# Side chains at the interface of a minibinder and a monooxygenase

The target was antibiotic biosynthesis monooxygenase from Actinomycetota.

Target sequence: MLIVAGHFDVDPAERDEFITSKLDAMRGTRTENGCLEYVMSADPVDATRVVLFERWADQAAFDGHMAAMAAAPRGGGPAPKGFSVKIYDIAGERSFG

Starting minibinder: EYQPDFKNFTPEETQEVADLIEEVARKRRMTPRETLLLKYIFYQHYDDEPLETIKRVLRKHLQ

The predicted pose of the binder on its target:
Amino acid sequence: MLIVAGHFDVDPAERDEFITSKLDAMRGTRTENGCLEYVMSADPVDATRVVLFERWADQAAFDGHMAAMAAAPRGGGPAPKGFSVKIYDIAGERSFG
Amino acid sequence: EYQPDFKNFTPEETQEVADLIEEVARKRRMTPRETLLLKYIFYQHYDDEPLETIKRVLRKHLQ
């Protein structure tokens, strides 16, 4: 299982437009085999940040997603000012609730 | 193939971005998968940006 998580840095005035421009990509990505979670969301505390969170069932699912990104239509909307994103290899998980 | 293509760049400009990405990957000891993700973040989110903006953002990753 893989988690890809971090944030994009944005101008606060452009944040809603950035997120709106990614809605179709988020919807499409959520239909991909092995996509367990995929979201770009406004940080309610820091107006300069869009939080990215992805969870993939395995390596093959994530590799398939990267191939799909290579074939996808190129973006619209404002470019972020920067970003910080990491890939986490998950050894295990425990459910609560 | 995995190589993103910036439609507004010449082949030489595309190579400049590729070279800088490889420099970042080398300095940060990135895996091939991490390097590919970095490429696709620029392809997907910086598609219409001028070359100097992309290079400036990439250089922040060298720090």
């Amino acid at each position: 299982m893989l988690i890809v998580a971090g944030h994009f840095d944005v101008d606060p005035a452009e944040r809603d437009e950035f997120i709106t421009s990614k809605l179709d990509a988020m919807r499409g990505t959520r239909t991909e085999n092995g996509c367990l979670e995929y979201v770009m969301s406004a940080d309610p505390v820091d107006a300069t940040r869009v939080v990215l969170f992805e969870r993939w069932a395995d390596q093959a699912a994530f590799d398939g997603h990267m191939a799909a990104m290579a074939a996808a239509p190129r973006g619209g909307g404002p470019a972020p000012k920067g970003f910080s994103v990491k890939i986490y290899d998950i050894a295990g998980e425990r459910s609560f609730g | 193939e995995y190589q993103p293509d910036f439609k507004n760049f010449t082949p030489e400009e595309t190579q400049e971005v590729a070279d800088l990405i490889e420099e970042v990957a080398r300095k940060r000891r990135m895996t091939p998968r991490e390097t590919l993700l970095l490429k696709y973040i620029f392809y997907q989110h910086y598609d219409d940006e001028p070359l100097e903006t992309i290079k400036r953002v990439l250089r922040k990753h060298l720090q």

Every structure and binding outcome here was computed, with no experimental measurement behind it.

## The binder's second helix

Trial 1 made the change Y43D in the starting design's second helix, and predicted affinity was higher. The tyrosine had rested against the target's R74 and hydrogen-bonded to it. Aspartate met that arginine with a salt bridge and a backbone hydrogen bond. Elsewhere, binder D5 and D47 gave up their polar links to R74, and binder L37 lost touch with target F62, but the new charge pairing apparently outweighed those losses. This variant became the parent, the design on which further changes were made and judged.

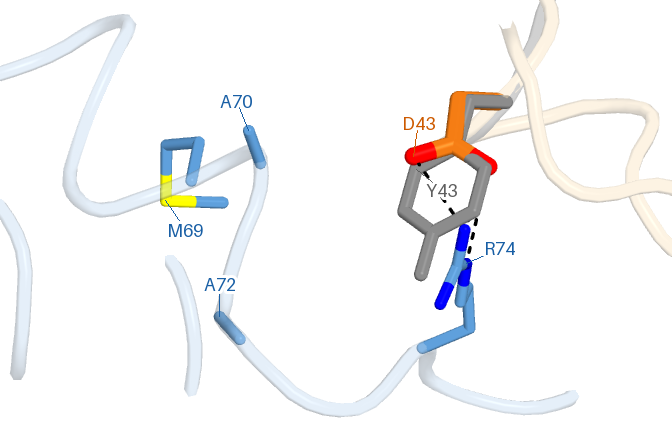
Y43D beside target M69, A70, A72 and R74, with the old side chain gray, the new one orange and target residues blue. Each close-up shows one of several predicted models, with close polar atoms joined by dashes; a bond that most other predictions lack is treated as absent in the text.

Trial 2 paired L36A with Q44K, and the modelled interface deteriorated. Alanine still touched target M66, while lysine kept glutamine's contacts with target M69 and added a hydrogen bond to the backbone of A72. However, it also brought a positive charge close to target R74. Repulsion is a plausible explanation, though we cannot separate it from the shrinking of the leucine. The parent stayed.

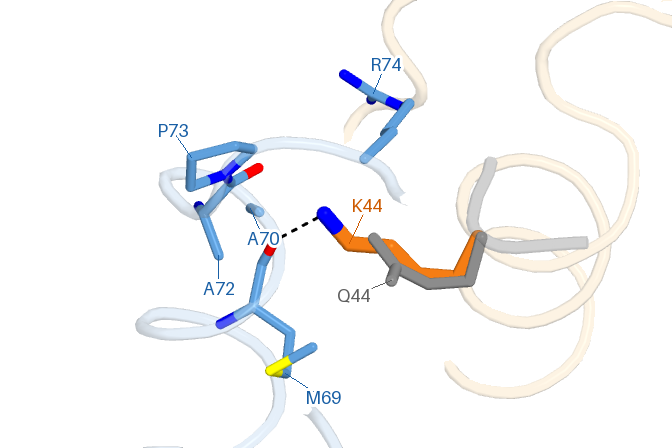
Q44K with target M69, A72, P73 and R74.

With R33Y and L37V, trial 3 was predicted to bind worse and was set aside. Tyrosine retained arginine's packing against target Q59, F62 and I87, reached M66, and hydrogen-bonded to Q59 and D63. Valine touched target F62 and M66 as well as leucine's partner, I87. Notice that the contacts grew richer, so they do not explain the decline.

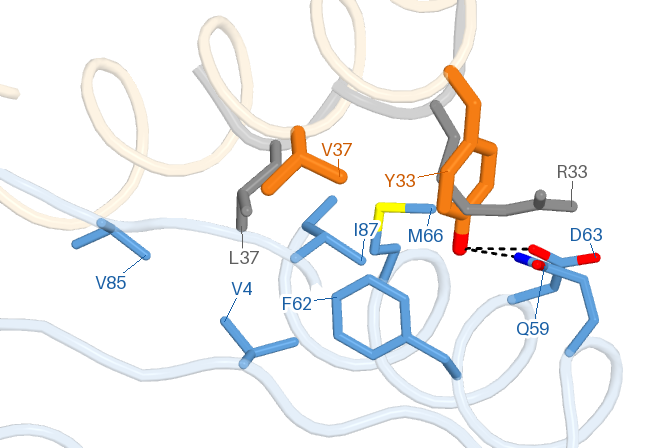
R33Y and L37V among target Q59, F62, D63, M66 and I87.

## The binder's loops

Trial 4 introduced Y46H and D47G in the loop after the second helix, and predicted affinity was far lower. In the parent, Y46 lay against target A79, P80 and F83 and hydrogen-bonded to the backbone of P80 and G82, while D47 touched target R74. The variant could not be placed reliably on the target and was dropped. A smaller ring may have filled the site poorly, or glycine may have loosened the loop.

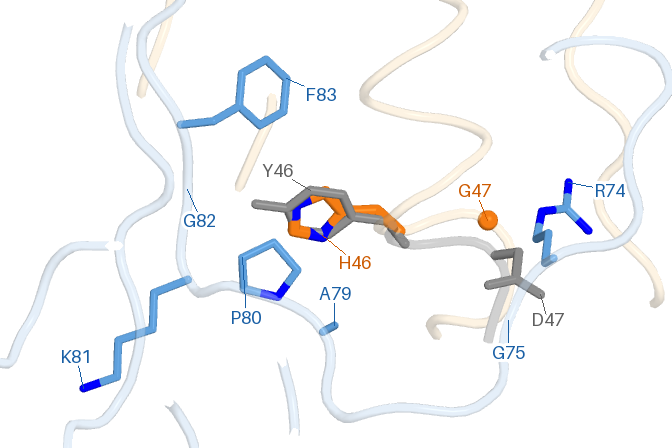
Y46H and D47G near target R74, A79, P80, G82 and F83.

Y2R and Y46N came together in trial 5, which was predicted to bind far worse than the parent. Binder Y2 had touched target A70, but the variant's position was too uncertain for us to read new contacts. Asparagine can form hydrogen bonds, yet it lacks the reach and broad ring that tyrosine had offered target P80 and F83. Neither change was kept.

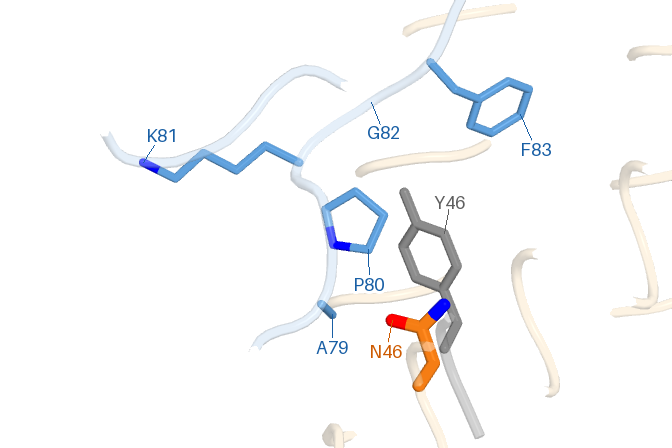
Y46N alongside the target stretch from A79 to F83.

Trial 6 tested Y46P alone, and the modelled interface deteriorated sharply, leaving no dependable binding arrangement. Proline has neither an aromatic ring nor a hydroxyl, and it constrains the backbone. Here a change at position 46 was enough by itself, which suggests that losing the tyrosine also contributed in the previous two trials. The parent kept Y46.

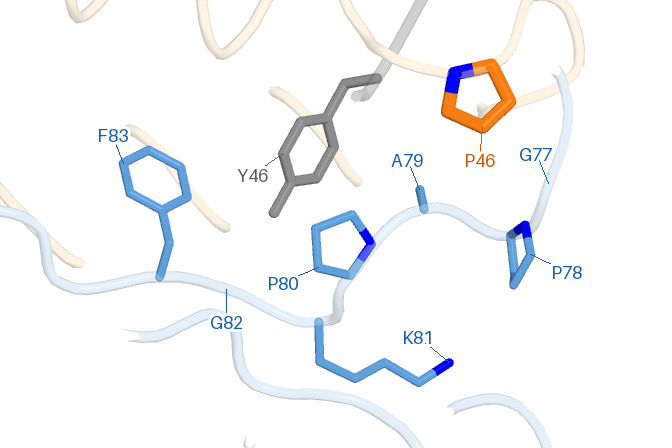
Y46P laid onto the parent's pose, with target G77 through F83.

In trial 7, Y2H and E49L gave a much lower predicted affinity and were discarded. Histidine still touched target A70 and leucine still touched target A79, as their predecessors had, although binder V57 came away from target F83. That hardly accounts for so large a drop. Replacing a charged loop residue with a greasy one might have been costly, but either change could be responsible.

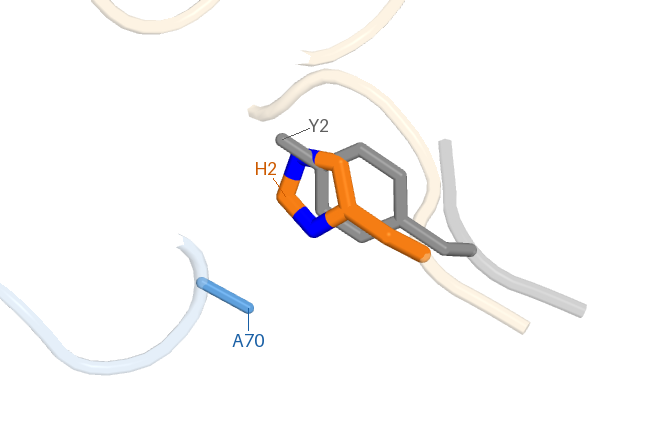
Y2H next to target A70.

Trial 8, E1S, left predicted affinity about where it was. Neither glutamate nor serine made a lasting contact with the target from the tip of the chain, which probably explains the indifference. Binder D43 gained some packing against target R74 without evident benefit, and the parent was retained.

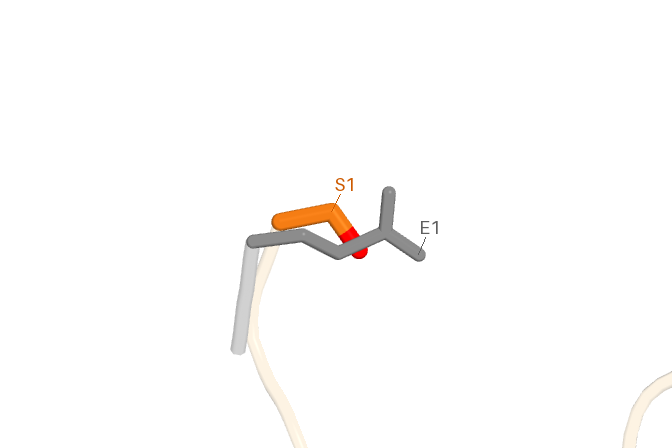
E1S, with no target residue near enough to be drawn.

Trial 9 made the change D47Y, and the modelled interface improved. Aspartate had touched target R74, though without a salt bridge since trial 1. Tyrosine lay against both R74 and G75. Binder D48 also gained a hydrogen bond to the backbone of target G76, and binder D43 exchanged its backbone hydrogen bond to R74 for packing. With D43 already supplying the countercharge, a broad ring may have been more useful here than another acid. This became the parent.

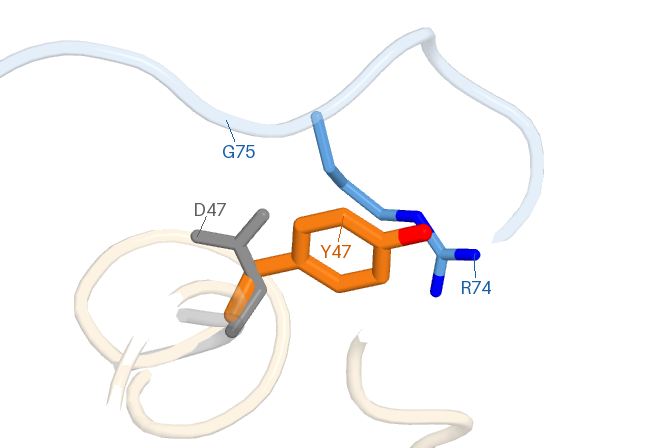
D47Y with target R74 and G75.

## Around the target's A79, P80 and K81

H45M, in trial 10, was predicted to bind about as well as the parent. At the end of the second helix, histidine had sat among target F8, K22, M40 and P80 and hydrogen-bonded to K22. Methionine gave up that bond and the M40 contact but reached target F18. Nonpolar packing may have made up for the lost polar link. The change was not adopted.

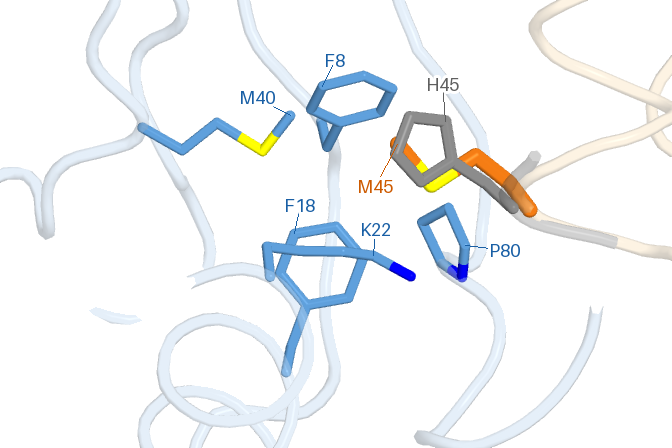
H45M among target F8, F18, K22, M40 and P80.

Trial 11 brought in E49Y, and predicted affinity was lower. Tyrosine kept glutamate's contact with target A79 and even added a hydrogen bond to its backbone, so the contacts offer no explanation. Both this trial and trial 7 removed the negative charge at position 49, hinting that the charge or its hydration mattered. E49 stayed.

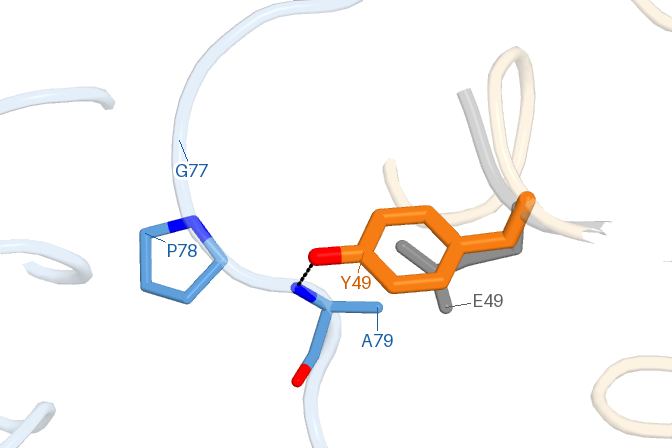
E49Y beside target G77, P78 and A79.

For K60R in trial 12, the modelled interface neither improved nor deteriorated appreciably. From the binder's third helix, both side chains hydrogen-bonded to the backbone of target K81, and arginine added a salt bridge to target D9. Such bridges often yield little because both charges must shed water, which may have been the case here. The parent kept its lysine.

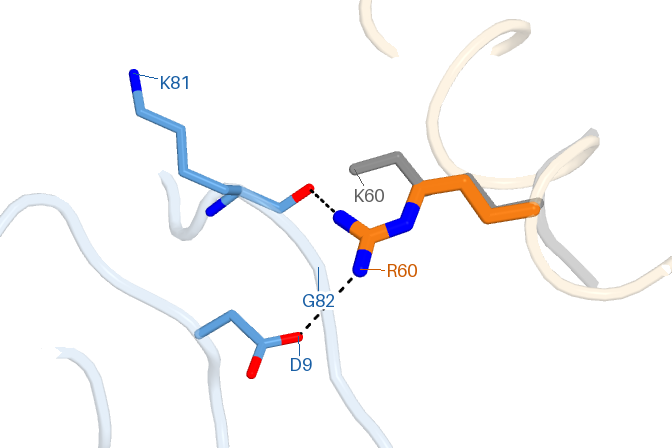
K60R with target D9, K81 and G82.

Trial 13 combined Y40V with H45N and was predicted to bind better. Tyrosine had touched target M69, whereas valine touched both M66 and M69, and binder L37 now reached M66 too. Asparagine preserved histidine's hydrogen bond to target K22 and its contact with P80, while losing the packing against F8, K22 and M40. Smaller side chains may have let the helix settle more comfortably, but we cannot credit either change alone. Both passed into the new parent.

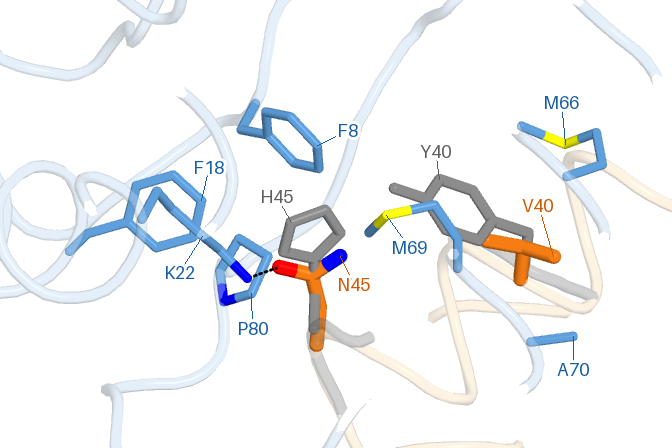
Y40V and H45N with target F8, K22, M66, M69 and P80.

## The hydrophobic face and the N-terminal loop

Trial 14 introduced L38R, and predicted affinity was far lower. Leucine had rested on target F83, a strand residue also contacted by binder I41, F42, Y46 and H61. With arginine, no trustworthy placement of the binder emerged. The likely reason is that a long, charged side chain fitted poorly into this largely nonpolar cluster. L38 was retained.

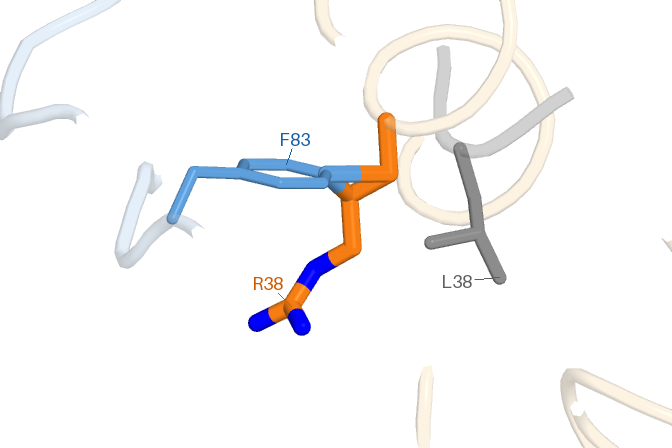
L38R next to target F83.

Q3N, in trial 15, made little difference to predicted binding. The change shortened an amide side chain in the binder's N-terminal loop, and neither version engaged the target consistently. There was presumably little to gain or lose, and the parent stood.

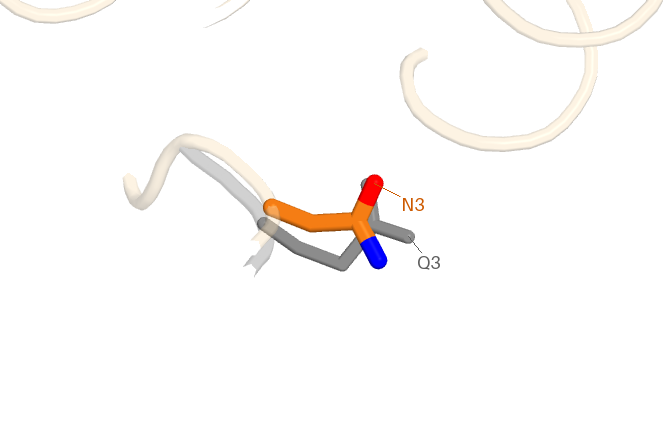
Q3N, with no target residue within drawing distance.

With D5S in trial 16, predicted affinity was essentially unchanged. Aspartate had been linked to target R74 through a backbone hydrogen bond, whereas serine only grazed it. That link seems to have been dispensable, perhaps because binder D43 and Y47 already held the arginine. Serine was not carried forward.

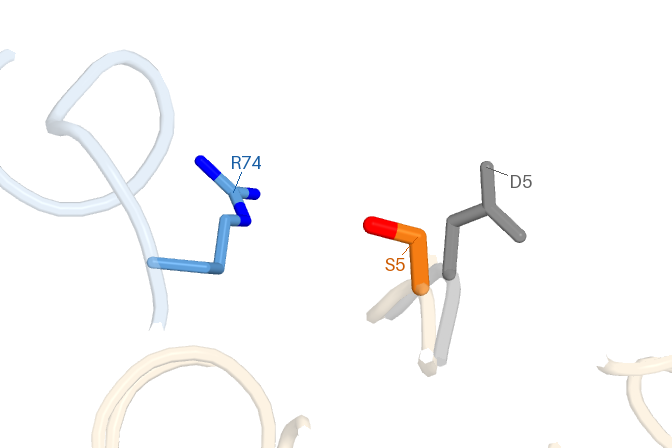
D5S near target R74.

Trial 17 made the change L37Y, and the design was predicted to bind much like the parent. Leucine had touched target M66 and I87. Tyrosine extended that packing to V4, E54, F62 and V85 and hydrogen-bonded to E54. Its neighbors' contacts shifted, however: binder I41 lost target V85, while binder R33 lost packing against target Q59 and switched its salt bridge from D63 to D89. Gains and losses may have cancelled, and leucine stayed.

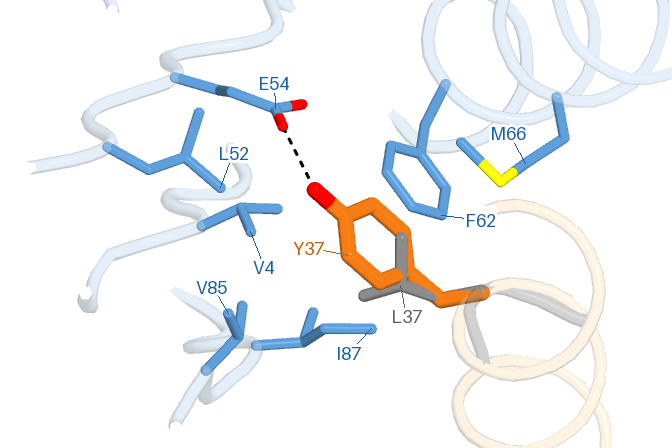
L37Y among target V4, E54, F62, M66, V85 and I87.

Trial 18 joined L38G to D43E, and the modelled interface deteriorated severely. In the parent, L38 had touched target F83 and D43 had formed a salt bridge with target R74; the variant gave no credible complex to compare. Glycine removes the side chain and tends to destabilize helices, while glutamate keeps the charge but extends its reach. Trial 14 makes the loss of leucine the likelier culprit, without settling the matter. Neither change was kept.

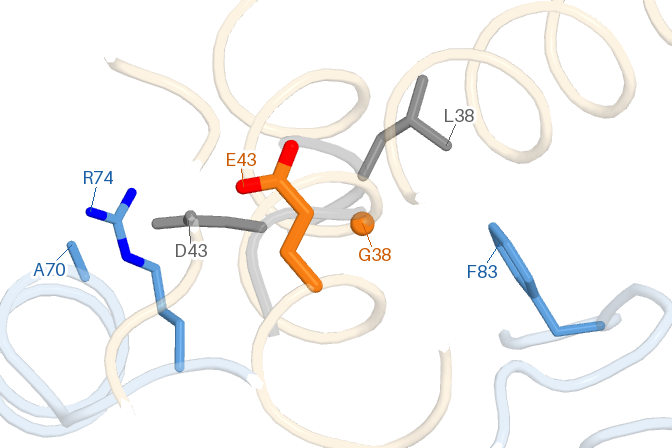
L38G and D43E laid onto the parent's pose, with target A70, R74 and F83.

## The interface as a whole

The best design overall came from trial 13. It carried Y40V, Y43D, H45N and D47Y, had a confidently modelled interface, and was predicted to bind far better than the starting design.

Final sequence: EYQPDFKNFTPEETQEVADLIEEVARKRRMTPRETLLLKVIFDQNYYDEPLETIKRVLRKHLQ

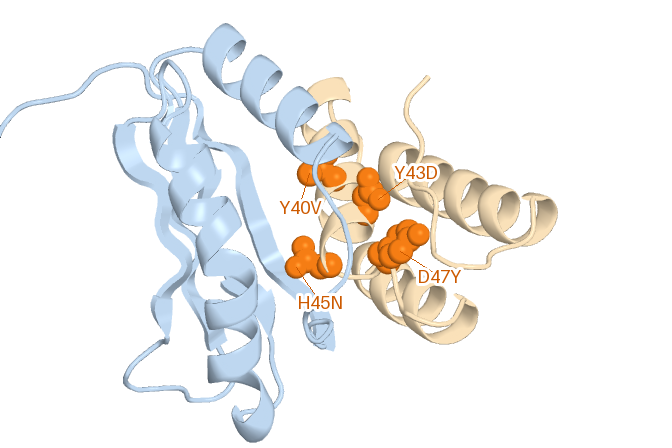
The whole final complex, with the target pale blue, the binder pale orange and side chains that differ from the start as orange spheres.

So what did this target want from a binder? The predictions favored nonpolar cover for target F83, including leucine at binder position 38, and a tyrosine at 46 that could both pack and hydrogen-bond to the target backbone. Around target R74, they favored aspartate at binder position 43 and an aromatic ring at 47. They also preferred, as a pair, a compact valine at 40 against target M66 and M69 and an asparagine at 45 bonded to target K22.

The predictions argued against replacing binder Y46, putting a positive charge at 38, or trading E49 for a bulky uncharged residue. Glycine at 38, lysine at 44 and tyrosine at 33 also looked unfavorable, although each appeared only alongside another change. Binder positions 1, 3 and 5 tolerated the small polar replacements tried, and extra contacts from 37 or 60 brought no clear predicted gain.